# Mutating a nanobody against a DUF2849 protein

The target is a DUF2849 domain-containing protein from Acetobacteraceae: MKRAIRIGAGEALVLTANRLLDGHIVWRDASGAWQRSIAHAAILAPENYESALENAIQSAQKDGVVGIYEVVVRPAKVAEPVSVRERIRAFGPTVHPQFATELDA

The binder is a nanobody (VHH) that starts as: QVQLQESGGGLVQAGGSLRLSCTYSGQISSIDVLGWFRQAPGKERETVATIARKDGLTQYADAVKGRFTISRDNAKDTVYLEMNSLKPEDTAVYYCASGRFTDYGLIYTNWGQGTQVTVSS

Folding the sequences together gives this model.
């Protein structure tokens, strides 16, 4: 078993990257498009996310994104990254990260 | 810190070719992405081409696709921009830069001095 990422019970994954033209952080939705908000990210199961990751990597040059990788999230109304680094990438630097895109379910 | 120095700029006629070089030194393991950028007089600096250091993935601005190639020589710590089919609108100062993935996105933290490319008709 080779695991660079610990995925806990009830956790899932989303795909993220950086856009070439503006350097912005983006999140891959279910249609394969790259969105600025994690709220639109496709939620991927731990046991079968690798095909979505492979597809994203194969499309990277066409999509104009670099550095594609998976992020562990708690699946909720808006996916919540489990690490502080990824919460900052998703929501920006704040002491109250629930305000930008997460509102009313 | 990372230091970068460009070379290879000059005057060339439309339809011609140039190869730019950028040597990088210092904390090379901190580089995630290397890129070429350009700035024409009166315009904002724009991305031309990028290459990811570890996996070699490349990306190009639409205006240069098919004409420019970014490549890297790890033994010489050098990134290149091969520019073919040059047009007068390619006239600019060309900059090499190194970038890192941060909590705030991809950020280019180190820049070269720039090298002038002038394409005459």
């Amino acid at each position: 078993m080779k695991r660079a990422i610990r995925i806990g019970a009830g956790e899932a994954l989303v795909l993220t990257a950086n856009r070439l033209l503006d350097g912005h952080i983006v999140w891959r939705d279910a249609s394969g498009a790259w969105q600025r908000s994690i709220a639109h990210a496709a939620i991927l199961a731990p046991e079968n996310y690798e095909s979505a990751l492979e597809n994203a990597i194969q499309s990277a040059q066409k999509d104009g994104v670099v550095g594609i990788y998976e992020v562990v999230v708690r699946p909720a109304k808006v996916a919540e990254p489990v690490s502080v680094r990824e919460r900052i990438r998703a929501f920006g630097p704040t002491v109250h990260p629930q305000f930008a895109t997460e509102l009313d379910a | 810190q990372v230091q970068l120095q460009e070379s290879g700029g000059g005057l060339v006629q439309a339809g011609g070719s140039l190869r730019l070089s950028c040597t990088y030194s210092g904390q090379i393991s901190s580089i995630d992405v290397l890129g070429w950028f350009r700035q024409a007089p009166g315009k904002e600096r724009e991305t031309v081409a990028t290459i990811a250091r570890k996996d070699g993935l490349t990306q190009y601005a639409d205006a240069v696709k098919g004409r420019f190639t970014i490549s890297r020589d790890n033994a010489k710590d050098t990134v290149y921009l091969e520019m073919n089919s040059l047009k007068p609108e390619d006239t600019a100062v060309y900059y090499c830069a190194s970038g890192r993935f941060t909590d705030y996105g991809l950020i280019y933290t180190n820049w070269g001095q720039g090298t002038q490319v002038t394409v005459s008709s």

The target site includes a strand-and-loop stretch from Asn18 to Ile25, a helix and loop spanning Ala60 to Gly67, and the helical Arg85, Ile88 and Arg89, followed by Pro93 in a loop. Numbering is sequential along each chain and follows no antibody scheme.

All structures and changes in binding here come from computation, not experiment. Each variant is compared with the parent sequence, the best design up to that point.

## Tyr104→Phe

In the binder's CDR3 loop, Tyr104 rests against target Ile88 and Pro93. Does its hydroxyl matter?

Prediction: Modelled binding is about the same, and Tyr104 stays. Phenylalanine meets both residues too, suggesting that the ring supplies the contact.

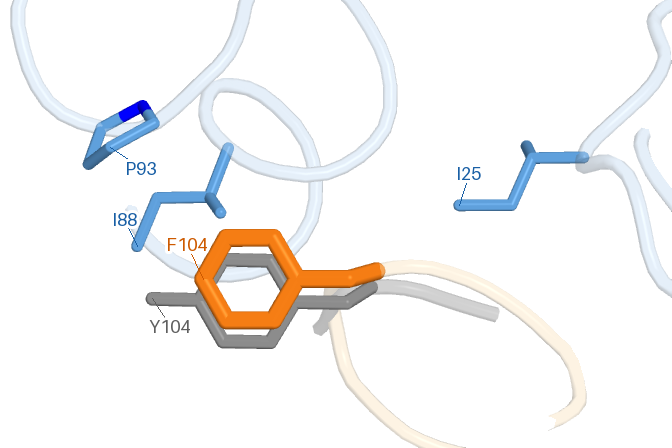
Tyr104→Phe near target Ile25, Ile88 and Pro93, with the old side chain gray, the new one orange and target residues blue. Dashes in these pictures mark polar contacts in a single prediction; the text follows the consensus of the predictions, so the two can differ.

## Tyr108→Phe

Tyr108, also in CDR3, has no lasting contact with the target. What does removing this hydroxyl do?

Prediction: Little change in binding is expected, so the mutation is dropped. Phe108 grazes target Ala100 and binder Ile107 meets target Val95, apparently without adding much.

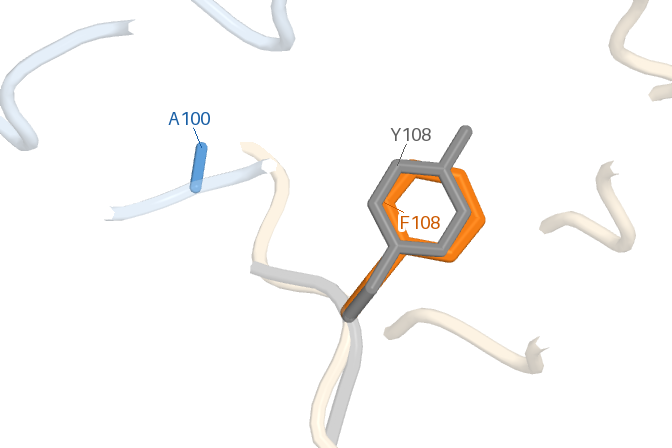
Tyr108→Phe near target Ala100, with the old binder overlaid on the new pose.

## Asp103→Glu/Leu106→Asn

In CDR3, Asp103 forms a salt bridge with target Arg85 and touches Ile88, while Leu106 lies against target Gly23, their backbones hydrogen-bonded. How do a longer acid and a polar amide fare?

Prediction: The variant is predicted to bind about as tightly as before and is not kept. The pose shifts, with Glu103 retaining the salt bridge and Asn106 adding hydrogen bonds to target Asn18 and the Arg19 backbone. These bonds may only repay the cost of shedding water.

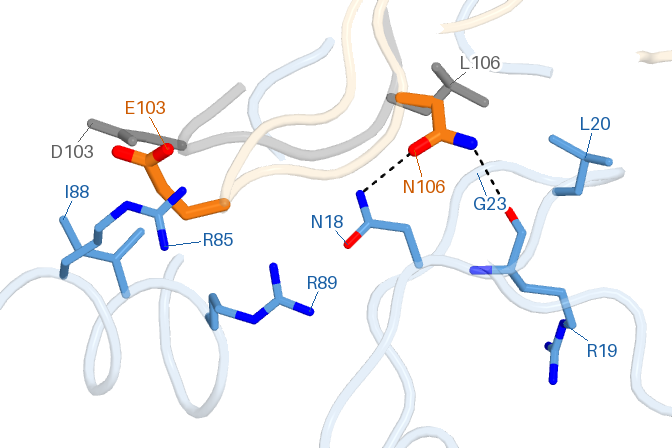
Asp103→Glu/Leu106→Asn near target Asn18, Arg19, Gly23 and Arg85, with the old binder overlaid on the new pose.

## Asp103→Val

Binder Asp103 pairs its charge with target Arg85. What happens when a small, branched hydrophobic residue replaces it?

Prediction: This variant is predicted to bind more tightly and becomes the parent sequence. The salt bridge is gone, and Val103 nestles against target Arg85, Ile88 and Arg89. Arginine has a hydrocarbon stem, so this patch may reward compact nonpolar packing more than charge pairing.

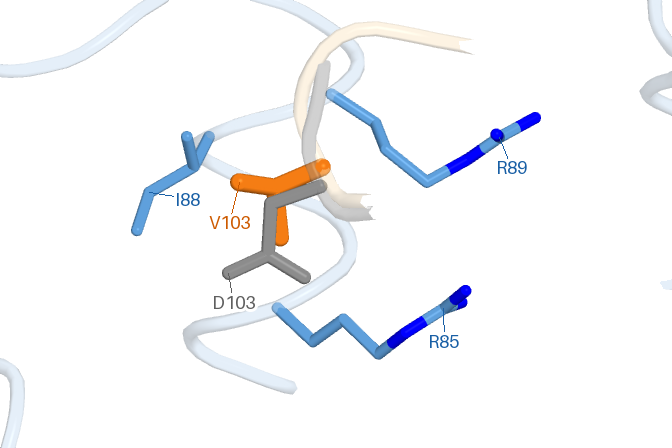
Asp103→Val beside target Arg85, Ile88 and Arg89.

## Phe101→Tyr/Leu106→Lys

Phe101 in CDR3 contacts target Asn18, Val66 and Gly67, and binder Leu106 meets Asn18 and Gly23. What follows from adding a hydroxyl and a positive charge?

Prediction: Far weaker binding is predicted, and both mutations are discarded. The binder cannot be placed reliably, leaving no contacts to interpret. Burying either polar group could be costly, but their effects cannot be separated.

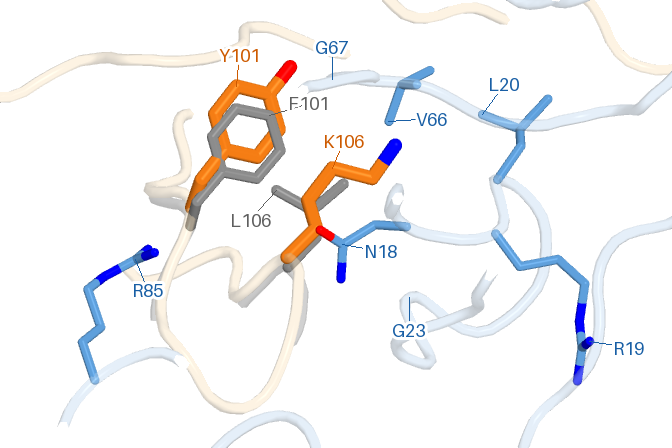
Phe101→Tyr/Leu106→Lys overlaid on the earlier pose, near target Asn18, Gly23 and Val66.

## Leu106→Met

Binder Leu106 touches target Asn18 and hydrogen-bonds to Gly23 through its backbone. Does flexible methionine make a difference?

Prediction: Computed binding hardly moves, so leucine remains. Met106 preserves those contacts and also lies against target Leu20 and Gly23, suggesting that either side chain fits.

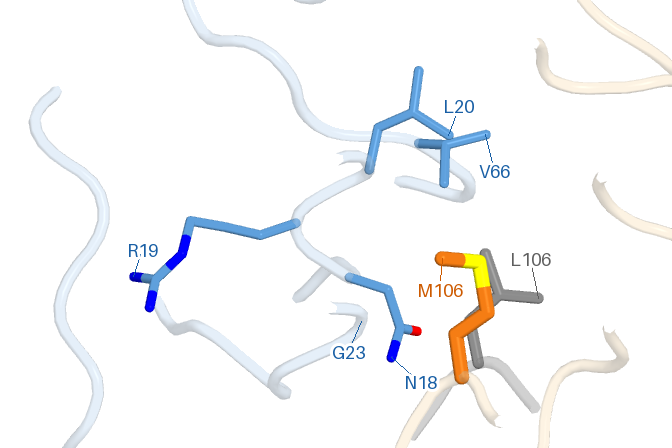
Leu106→Met beside target Asn18, Leu20 and Gly23.

## Val103→Tyr

Binder Val103 sits against target Arg85, Ile88 and Arg89. How does a large aromatic residue compare?

Prediction: With tyrosine, the nanobody is predicted to bind more weakly, and valine is retained. No dependable pose emerges, though the ring may be too bulky to settle against this helix.

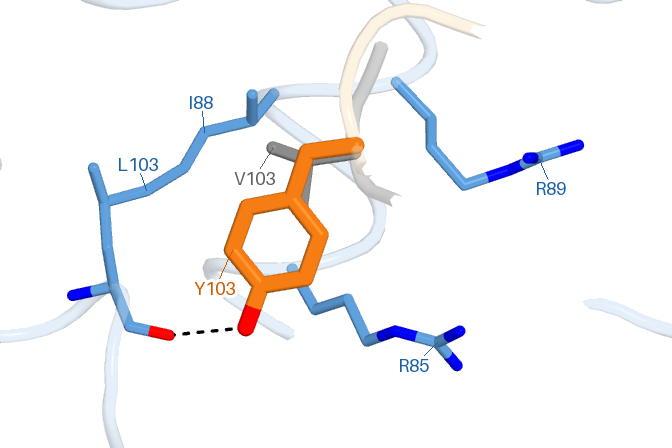
Val103→Tyr near target Arg85, Ile88 and Arg89.

## Thr50→Val/Leu106→Tyr

Thr50 in CDR2 touches target Leu20, while binder Leu106 adjoins Asn18 and Gly23. What comes of making the first nonpolar and the second aromatic?

Prediction: The pair leaves predicted binding essentially level and is set aside. Val50 reaches target Leu20 and Leu21. Tyr106 contacts target Leu20, Asp22 and Gly23, trading the Gly23 hydrogen bond for one to the Leu20 backbone, perhaps an even exchange.

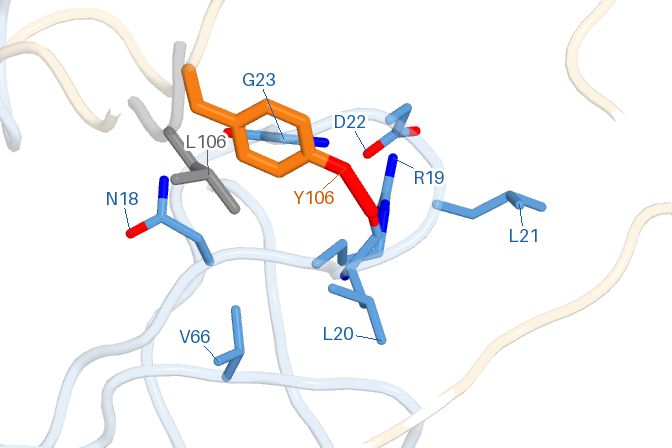
Leu106→Tyr beside target Leu20, Asp22 and Gly23.

## Leu57→Phe/Gly105→Leu

Leu57 in CDR2 brushes target Ala60 and Val65, and Gly105 in CDR3 skims target Asn18, Gly23 and Ile25. What does extra bulk at both positions do?

Prediction: The variant is predicted to bind much more weakly and is rejected. Its placement is uncertain. Crowding at either position, or the loss of glycine's backbone freedom, could be responsible.

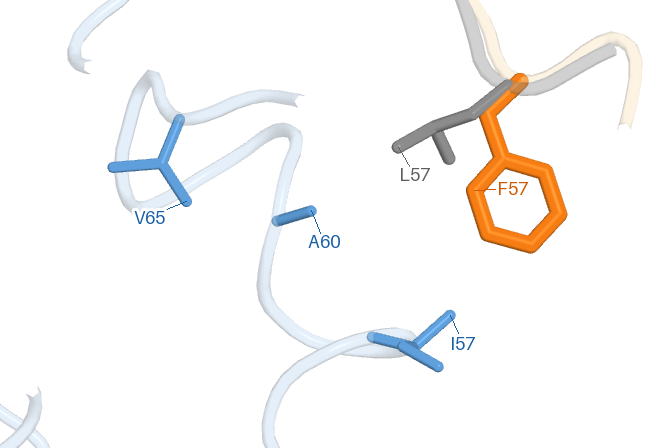
Leu57→Phe overlaid on the earlier pose, near target Ile57, Ala60 and Val65.

## Gln59→Tyr

Gln59 in CDR2 lies against target Leu20 and Gln61. How does a ring do in place of its amide?

Prediction: Tighter binding is predicted, and Tyr59 joins the parent sequence. It covers target Leu20 and Leu21, while binder Thr50 eases away from Leu20. A broad aromatic face probably suits the two leucines better than a polar amide does.

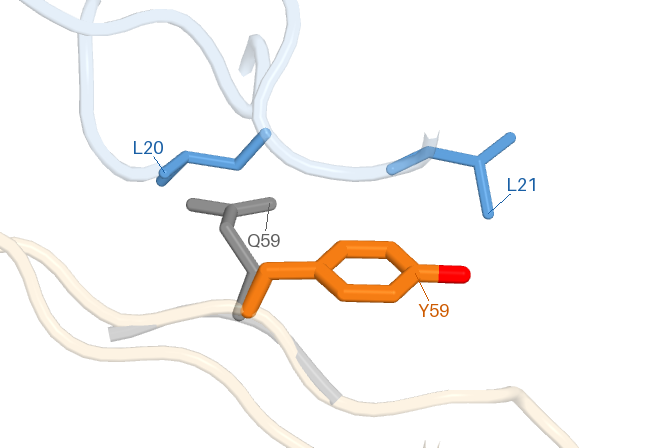
Gln59→Tyr beside target Leu20 and Leu21, with the old binder overlaid on the new pose.

## Leu106→Met alongside Tyr59

Binder Leu106 still contacts target Asn18 and Gly23. Does methionine behave differently now that Tyr59 is present?

Prediction: Again, no appreciable change in binding is computed, and leucine stays. Met106 reaches target Leu20 as binder Val33 loses it, so the two changes may offset each other.

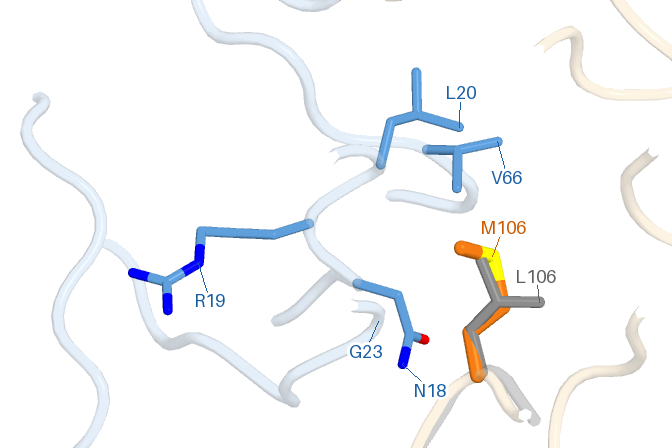
Leu106→Met near target Asn18, Leu20 and Gly23.

## Ile28→Thr

Ile28 in CDR1 makes no persistent target contact. Does a smaller, more polar residue alter binding?

Prediction: The two designs are expected to bind similarly, and Ile28 remains. Threonine does not engage the target either, which likely explains the indifference.

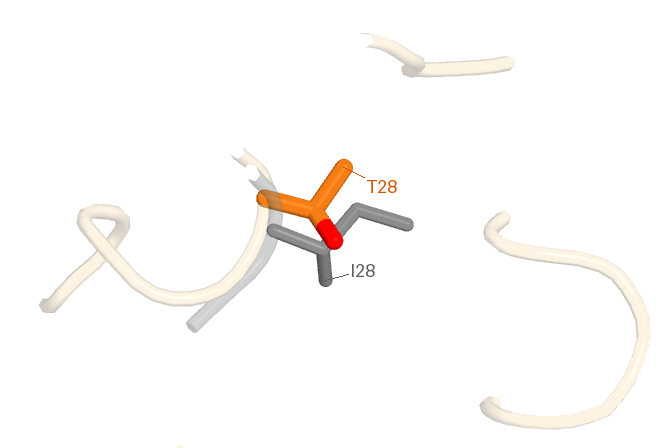
Ile28→Thr, with no target residue close enough to draw.

## Val33→Leu

Val33 in CDR1 leans on target Leu20. What is the effect of one more carbon?

Prediction: The variant is predicted to bind more weakly, so valine stays. Leu33 still meets Leu20, and binder Leu57 gains contact with target Val66. These contacts do not explain the loss.

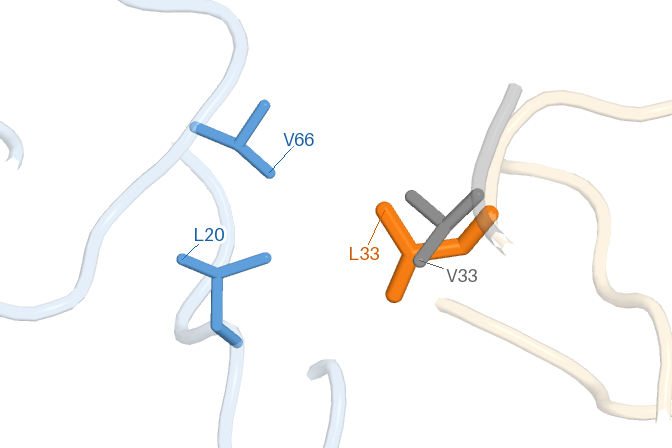
Val33→Leu near target Leu20 and Val66.

## Gly99→Ala/Leu106→Met

Gly99 in CDR3 has no stable target contact, whereas binder Leu106 touches Asn18 and Gly23. What happens when alanine accompanies methionine?

Prediction: Together they are predicted to make the nanobody bind more tightly, and both are carried forward. Met106 again adds target Leu20, while Ala99 stays off the interface. Since methionine alone makes little difference to the same parent sequence, alanine seems to matter, perhaps by steadying CDR3, either independently or in concert with Met106.

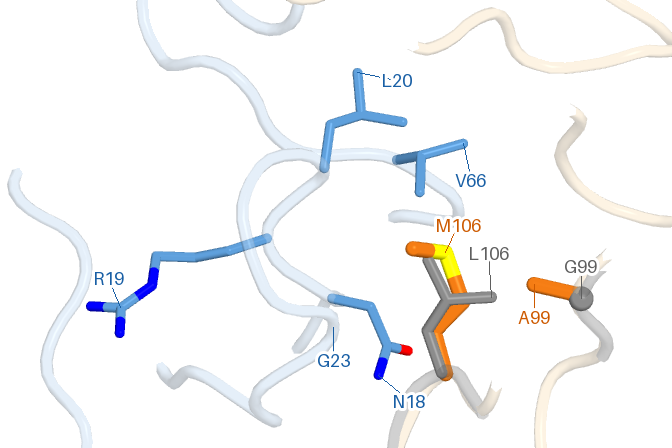
Gly99→Ala/Leu106→Met with target Asn18, Leu20 and Gly23.

## Thr50→Arg/Leu57→Asp

Binder Thr50 now only grazes target Leu20, and binder Leu57 rests on Ala60 and Gln61. How does CDR2 respond to two new charges?

Prediction: Modelled binding is far weaker, and neither mutation is kept. Arg50 hydrogen-bonds to the backbone of target Leu20 and Leu21, but Asp57 makes only glancing contacts and binder Met106 loses target Asn18. Charge beside this largely nonpolar surface may cost more than the bonds return, though neither mutation is tested alone.

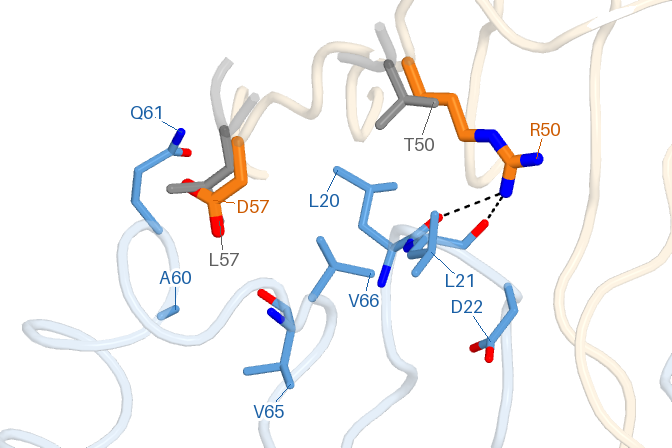
Thr50→Arg/Leu57→Asp near target Leu20, Leu21, Ala60 and Gln61.

## Thr102→Tyr

Thr102 in CDR3 is just within reach of target Arg85 and Arg89. What does a longer, aromatic side chain do here?

Prediction: The nanobody is predicted to bind far more weakly, so Thr102 stays. Tyr102 finds no lasting target contact, although binder Thr47 gains a hydrogen bond to the target's Leu21 backbone. The contacts hardly account for so large a loss; threonine may help shape the loop.

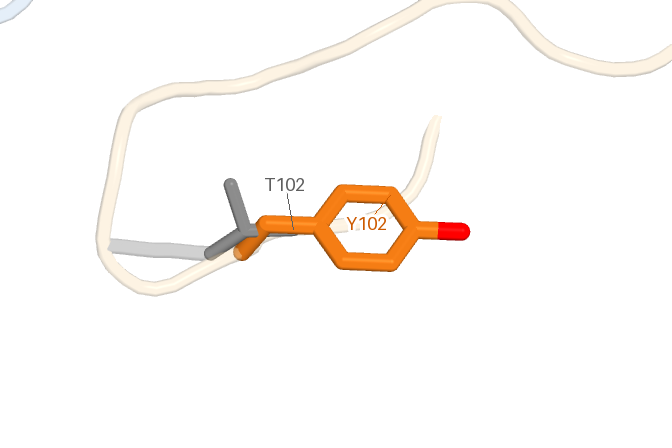
Thr102→Tyr, with no target residue near enough to show.

## Leu57→Phe

Binder Leu57 contacts target Ala60 and Gln61. How does phenylalanine fare without an accompanying mutation at Gly105?

Prediction: Much weaker binding is expected, and leucine is retained. Phe57 keeps Ala60 but loses Gln61, while binder Ala52 meets target Val66. The rigid ring may fit this helix poorly, which could also contribute to the earlier paired result.

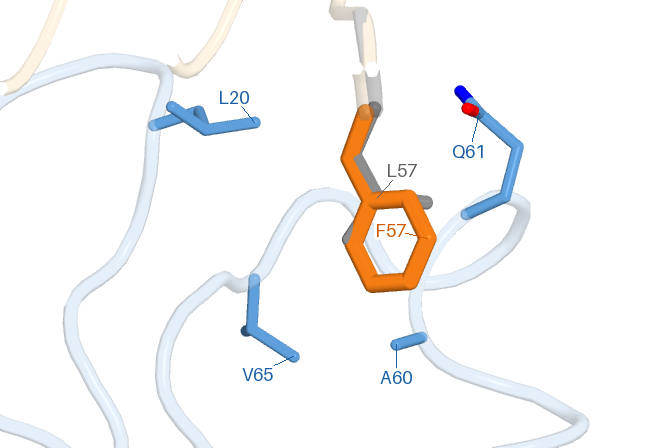
Leu57→Phe near target Leu20, Ala60, Gln61 and Val65.

## Phe101→Leu

Binder Phe101 presses against target Asn18 and Val66. How does a smaller hydrophobic residue compare?

Prediction: This variant is predicted to bind far more weakly and is dropped. Leu101 touches the same residues, so the contacts alone give no explanation. The ring's flat shape may provide a fit that leucine cannot.

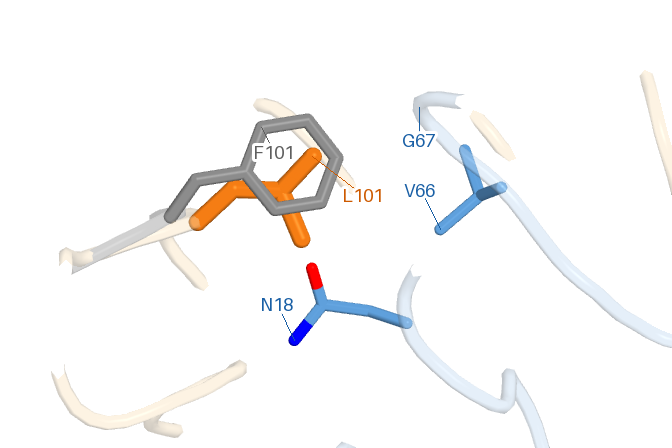
Phe101→Leu beside target Asn18, Val66 and Gly67.

## The resulting design

The best design carries Gln59→Tyr/Gly99→Ala/Asp103→Val/Leu106→Met: QVQLQESGGGLVQAGGSLRLSCTYSGQISSIDVLGWFRQAPGKERETVATIARKDGLTYYADAVKGRFTISRDNAKDTVYLEMNSLKPEDTAVYYCASARFTVYGMIYTNWGQGTQVTVSS

It is predicted to bind far more tightly than the starting nanobody, with moderate confidence in the modelled interface.

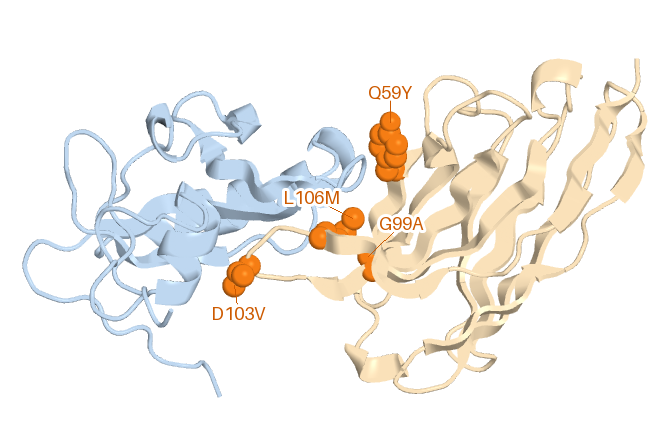
The final complex, with the target pale blue, the binder pale orange and side chains that differ from the start as orange spheres.

## What this target wants from a binder

The predictions favor closely fitted, mostly nonpolar side chains. On the binder, aromatic Tyr59 covers target Leu20 and Leu21, with small Val33 also against Leu20. Leu57 fits target Ala60 and Gln61, and neighboring Thr58 hydrogen-bonds to Gln61.

In CDR3, they favor phenylalanine at 101 against target Asn18 and Val66, compact valine at 103 against Arg85 and Ile88, and either tyrosine or phenylalanine at 104 beside Pro93. Position 106 accepts several uncharged residues, most preserving the backbone bond to target Gly23, and its methionine is favored when paired with Ala99.

The models argue against Leu33, Phe57, Leu101, Tyr102 and Tyr103 in the binder. Charges at 50, 57 or 106 and bulk at 105 are also suspect, though seen only in paired mutations. Here, side-chain size and shape appear to be better guides to predicted binding than added hydrogen bonds or salt bridges.